# Tuning a minibinder against glycine cleavage system H protein

The target was a bacterial H protein, the small lipoyl carrier of the glycine cleavage system. Its site spanned several strands, with neighbouring loops and helices.

Target sequence: MRPQDRSYLESHEWALLEDNIAIIGITDFAVEQLGELVFLELPETGITVDRGDTLGEIESVKAVSEFYSPVAGTVTEVNAGLPDALEPLQENPLDKGWLVKIQVQDATAVEGLLDAAGYEEVVSTQS

Starting minibinder, 86 residues: MSPPEVDFSEENDPELRELLEERFELIETELILKKRAEESGSEELKKRVVRDFNRHLYDVRRKIKEYLKRKGLPGVKQSFPNLPPR

The predicted pose of the binder on its target:
Amino acid sequence: MRPQDRSYLESHEWALLEDNIAIIGITDFAVEQLGELVFLELPETGITVDRGDTLGEIESVKAVSEFYSPVAGTVTEVNAGLPDALEPLQENPLDKGWLVKIQVQDATAVEGLLDAAGYEEVVSTQS
Amino acid sequence: MSPPEVDFSEENDPELRELLEERFELIETELILKKRAEESGSEELKKRVVRDFNRHLYDVRRKIKEYLKRKGLPGVKQSFPNLPPR
Repeated sequence: MRPQDRSYLESHEWALLEDNIAIIGITDFAVEQLGELVFLELPETGITVDRGDTLGEIESVKAVSEFYSPVAGTVTEVNAGLPDALEPLQENPLDKGWLVKIQVQDATAVEGLLDAAGYEEVVSTQS
Repeated sequence: MSPPEVDFSEENDPELRELLEERFELIETELILKKRAEESGSEELKKRVVRDFNRHLYDVRRKIKEYLKRKGLPGVKQSFPNLPPR
């Protein structure tokens, strides 16, 4: 069901690798668990992160969470309009609701991450 | 029963509870004003409401995070079920 063109974390972030740019977001399952979104903090461009580092924070009416980088690299772009208008994240987190773009060294950046089937297994154990 | 998330409704520390109440009041006010802005058909007014309240909510969230860090409480880091701690 969820897109097979990208990789996933057990913590519900996704990474779509296009050339040497990894597009990062959170899944529809994560948004469902959060509920109605009210706040988003994105990182500054130019910072360097490792896999598992905090990229930012997201808050709903009932919950606050940090979201993590699936990959190591340099943040080159953020979805800068999103903090002012959260509907793309709320309604379309797998596409229009992308959060961050990270420049990676090569395709090994996503090695070891879950594919869509592995992520479906995580969701099934949490549902 | 759902796995525990940050439970803002059952806080028993008066100082944290006051901060959480401030947070909820800001969120409620923002949602009302955002809905009115949507009904007016003005996307620019809606963005202004969100932007204005983001500034205040950020301050309250920062105070909550600083309080939790001083007390050694993990509350902010448990927003998703099964998310690993940082």

Every structure here was predicted, and every binding outcome was computed from those structures rather than measured. Mutations always refer to the binder, and each candidate was compared with the current lead, the best design up to that point.

## 1. F80M

Binder F80 sat in a loop, with unknown contacts because the starting design could not be placed reliably on the target. With methionine, predicted binding was essentially unchanged. The placement stayed uncertain, and the mutation was dropped.

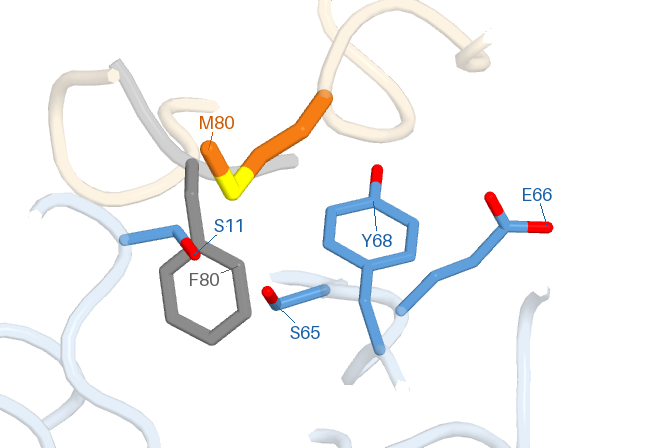
F80M near target S11, S65, E66 and Y68, with the old binder overlaid on the new pose (old side chain gray, new orange, target residues blue). Here and below, any dashes link polar atoms that lie close in one sampled model; a bond that most other predictions lack is treated as absent in the text.

## 2. R61L

R61L replaced a positive charge in helix 2, whose partners were also unknown, with a hydrophobic side chain. Predicted affinity was lower. Neither version docked convincingly, so contacts could not explain the decline.

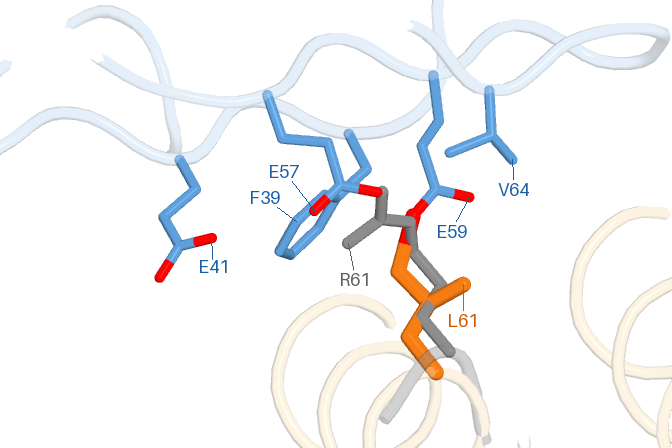
R61L with target F39, E41, E57, E59 and V64.

## 3. F80L

Leucine, branched and nonaromatic, took the place of loop residue F80. The candidate ranked about level with the start and still lacked a dependable pose, so it was set aside.

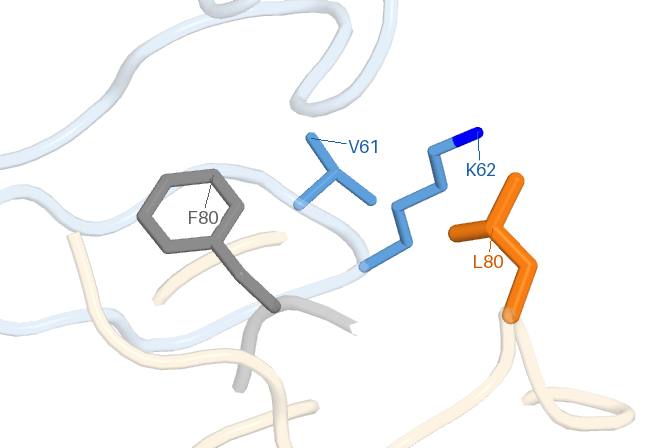
F80L in overlay, near target V61 and K62.

## 4. Y58V

Y58V shrank an aromatic residue in helix 2 that had no established contacts. Predicted binding hardly moved. The pose remained unresolved, and tyrosine stayed.

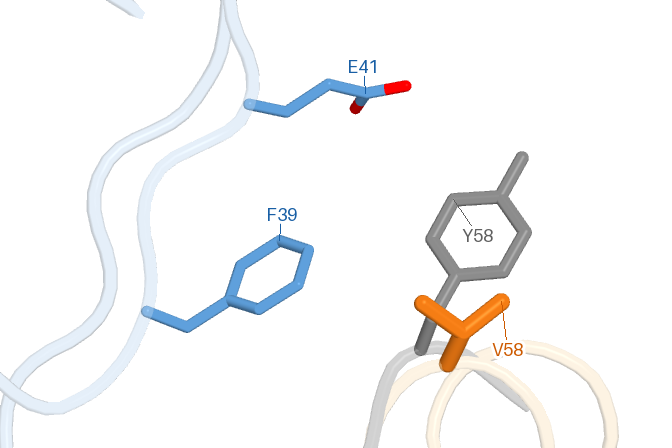
Y58V with target F39 and E41.

## 5. E30Y

E30, an acidic residue of helix 1 with no known partner, became tyrosine. Predicted binding was far stronger, and this became the current lead. The binder now had a credible pose, with Y30 resting against target V38. An aromatic ring probably covered that hydrophobic side chain better than a carboxylate could, and shedding negative charge may have suited the acidic target.

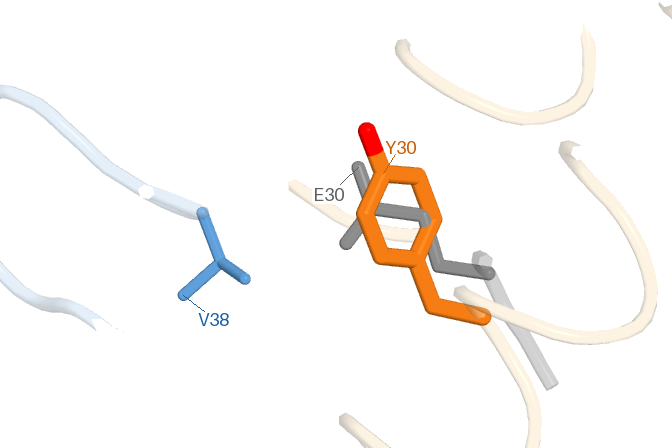
E30Y with target V38.

## 6. F53Q

F53, in helix 2, also lay against target V38. Swapping it for glutamine greatly reduced predicted binding. The pose became unreliable again, suggesting that V38 needed nonpolar cover from both helices.

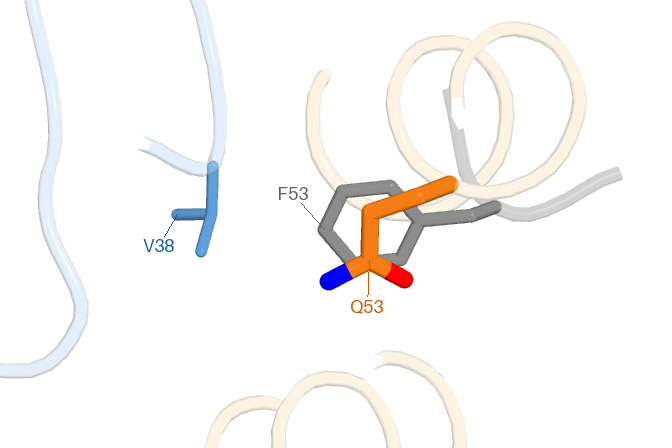
F53Q with target V38.

## 7. K65E

K65E reversed the charge of a helix 2 lysine that formed a salt bridge with target E57. The candidate ranked lower. E65 found no stable partner, and binder R61 left target F39. Binder R23 gained a hydrogen bond to target V61's backbone and L57 reached target E59, but these apparently did not make up for losing the lysine.

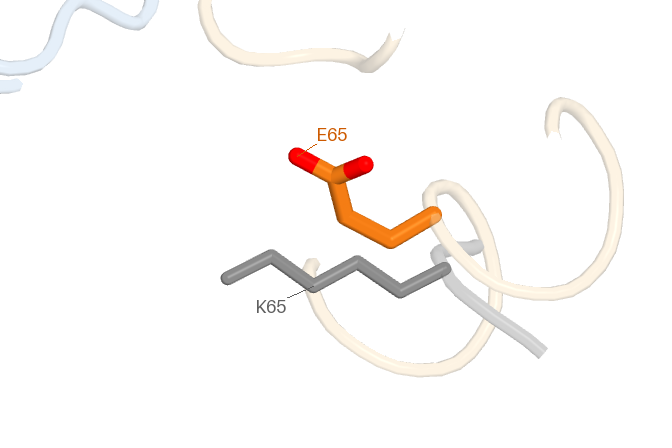
K65E in overlay, with no target residue near enough to draw.

## 8. F80Y

In the current lead, F80 touched target H12, A30 and L34. Adding a hydroxyl left predicted affinity much the same. Y80 lay against target K62 instead, hinting at a loop with no strongly preferred position. The lead stood.

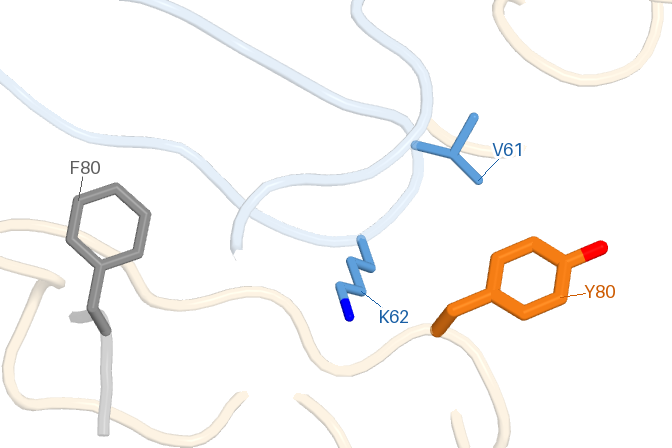
F80Y in overlay, near target V61 and K62.

## 9. K65R

K65R kept the positive charge that paired with target E57 but enlarged the group carrying it. Predicted binding was weaker. R65 still made the salt bridge, and binder F80 picked up target V64, so the contacts did not account for the loss.

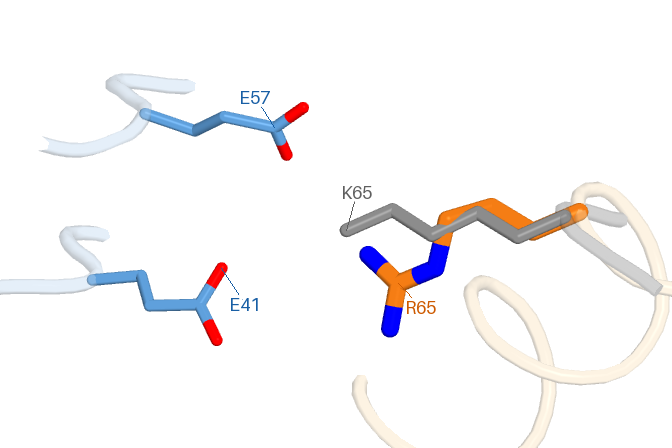
K65R with target E41 and E57.

## 10. E28F

E28, in helix 1, had no consistent contact with the target. Phenylalanine there lowered predicted affinity. The ring found no partner either, leaving the cause unclear.

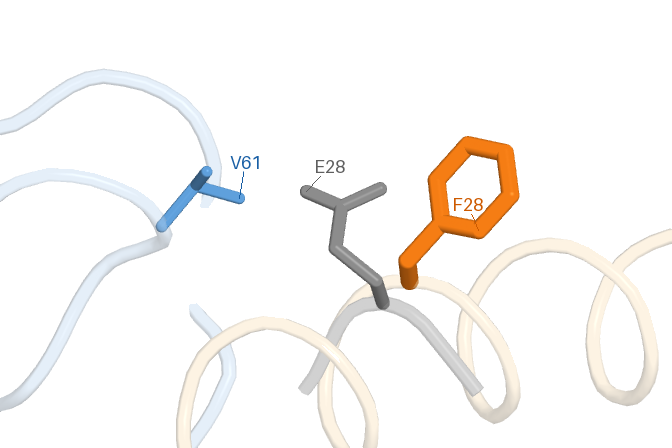
E28F with target V61.

## 11. F80K

F80K put a charge where the ring had met target H12, A30 and L34. Predicted binding was about the same, and the lead was retained. The pose shifted, and K80 formed a salt bridge with target D53. Binder Q78 met target E66, while S79 and P81 engaged target Y68. The loop seemed to trade one set of contacts for another of similar value.

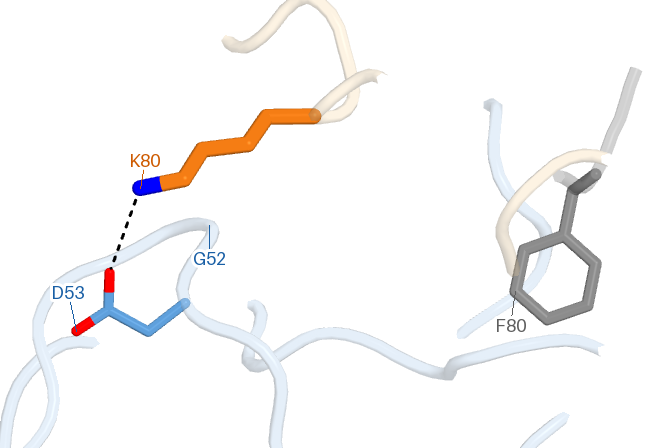
F80K in overlay, near target G52 and D53.

## 12. K65N

Short, neutral asparagine replaced the lysine that bridged to target E57. This candidate ranked below the current lead. N65 made no lasting contact, and binder R23, L57 and R61 rearranged as they had with K65E. Since arginine had also fallen short, lysine's particular shape probably mattered along with its charge.

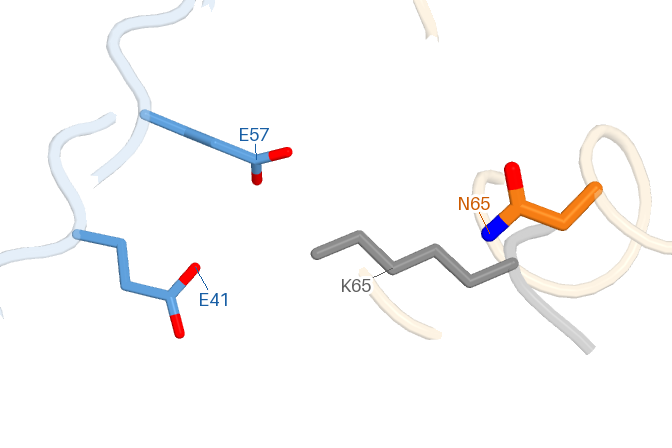
K65N with target E41 and E57.

## 13. L57F

Binder L57, in helix 2, leaned on target F39. With phenylalanine, predicted binding improved, making this the current lead. F57 kept that contact and extended to target E59. The broader ring likely covered more of F39 and the nonpolar stem of the glutamate.

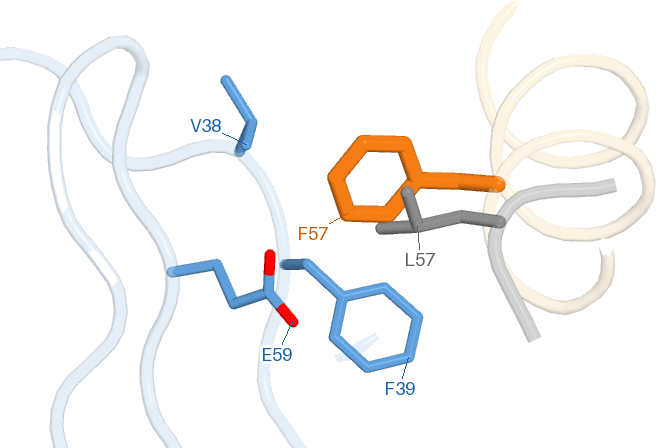
L57F with target V38, F39 and E59.

## 14. S2W + I27L + F80W

S2, near the N-terminus, touched target Y68 and hydrogen-bonded through its backbone to S65. I27, in helix 1, contacted target V38 and V61, and F80 now lay against V64. Together, the mutations weakened predicted binding.

In a shifted pose, W2 settled among target H12, A30, Q33 and L34 and bonded to the S11 backbone. L27 kept only V38, and W80 stayed on V64. Binder L31 reached target V61 and K65 paired with E41, but binder Q78 lost its backbone bond to V64. No single mutation could be blamed.

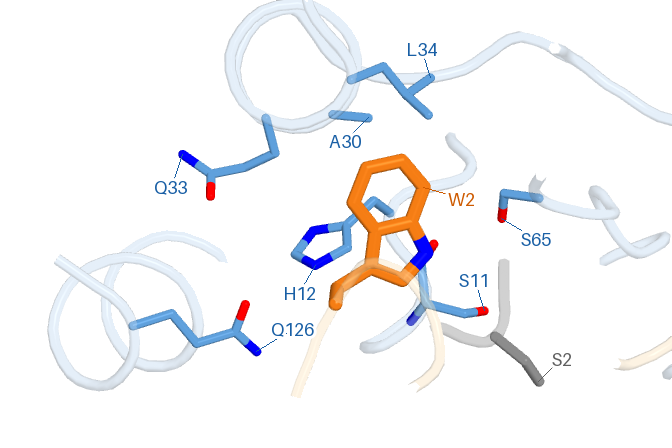
S2W in overlay, near target S11, H12, A30, Q33 and L34.

## 15. K69R

K69, in helix 2, had no regular target partner. Arginine made no real difference to predicted affinity and was not kept. R69 stayed unengaged, although a salt bridge appeared between binder K46 and target E87.

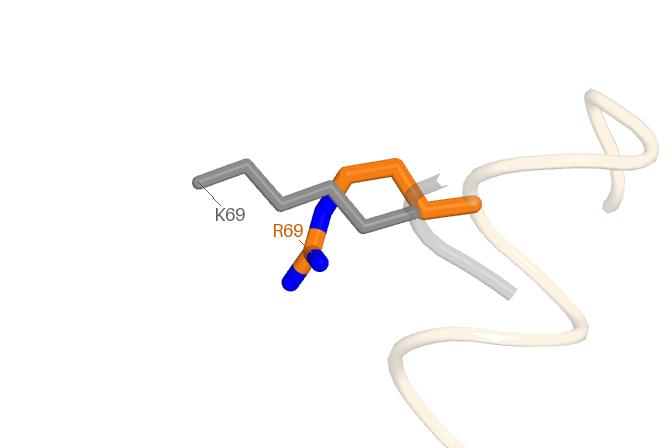
K69R, with no target residue near enough to draw.

## 16. K34N + F57L + R61H

K34, in helix 1, paired with target E36, and F57 covered target F39 and E59. Binder R61 touched those same residues and formed salt bridges with E41, E57 and E59. With all three replaced, predicted binding was far weaker.

No trustworthy pose remained. Leucine at binder position 57 had supported one before, so that reversal alone seemed insufficient. Removing positive charges opposite glutamates plausibly contributed, though the effects were not separated.

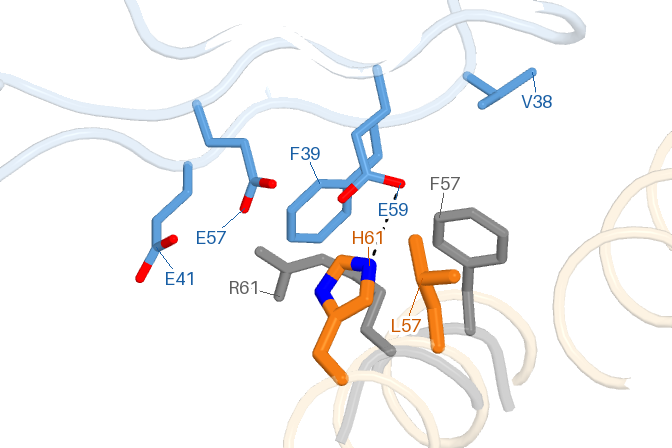
R61H and F57L with target V38, F39, E41, E57 and E59.

## 17. N54R

N54, in helix 2, hydrogen-bonded to the backbone of target P83. Predicted affinity fell with arginine. R54 kept the bond, pressed against P83 and added a salt bridge to target D84, while binder Q78 lost its backbone bond to V64. The longer side chain may have been awkward to accommodate despite its extra contacts.

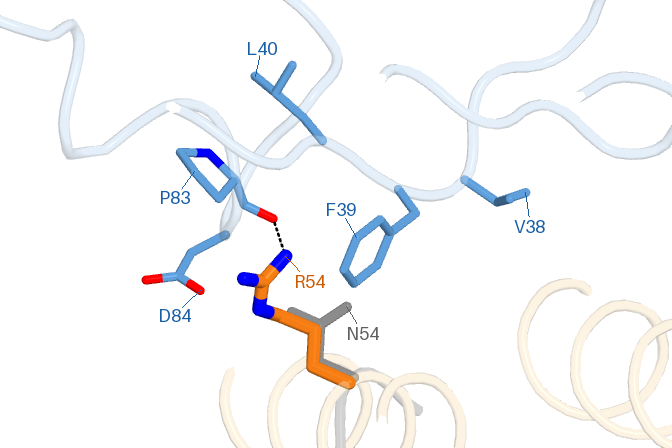
N54R with target V38, F39, L40, P83 and D84.

## 18. Y58I + Q78V + N82G

Y58 rested on target F39, loop residue Q78 shared a backbone hydrogen bond with target V64, and N82 had no persistent contact. The combination ranked higher and became the current lead.

I58 still met F39, V78 only grazed target A63 and V64, and G82 remained free. Binder K46 paired with target E87, as it had without benefit in candidate 15. The contacts did not explain the gain or single out a mutation.

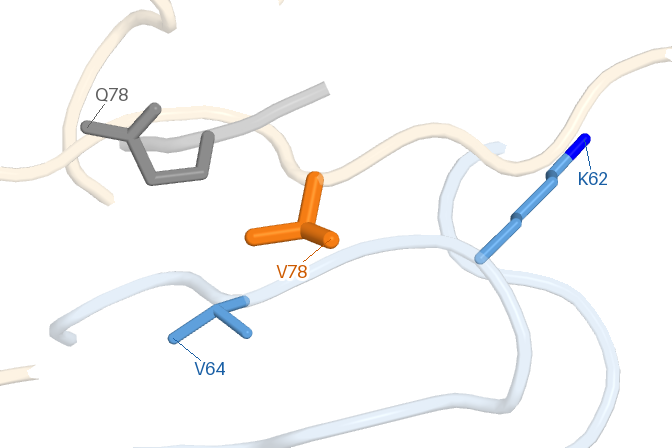
Q78V in overlay, near target K62 and V64.

## The resulting design

Candidate 18 was the best overall, carrying E30Y + L57F + Y58I + Q78V + N82G. It ranked far above the start and had a confidently predicted interface.

Final sequence: MSPPEVDFSEENDPELRELLEERFELIETYLILKKRAEESGSEELKKRVVRDFNRHFIDVRRKIKEYLKRKGLPGVKVSFPGLPPR

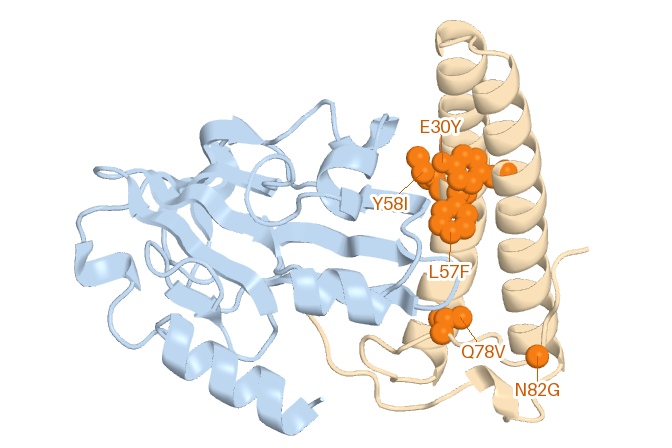
The final complex, with the target pale blue, the binder pale orange and side chains changed from the start as orange spheres.

## What this target wants

The predictions favored hydrophobic cover for target V38 and F39. Binder I27, Y30 and F53 surrounded V38, while F57 and I58 covered F39. Aromatic rings at binder positions 30, 53 and 57 had the clearest support.

Beside that patch, the models favored positive charges facing glutamates: binder R61 with target E41, E57 and E59, and specifically lysine at 65 with E57. Binder R23 paired with target E59, and K46 with E87, though neither was mutated. Compact N54 bonded to target P83's backbone, and binder M1 and S2 added backbone bonds to target S11 and E66.

The predictions argued against glutamate at binder position 30, glutamine at 53, arginine at 54, phenylalanine at 28, and replacing R61 or K65. Single swaps at 69 and 80 made little difference, and an added salt bridge did not by itself mean stronger predicted binding.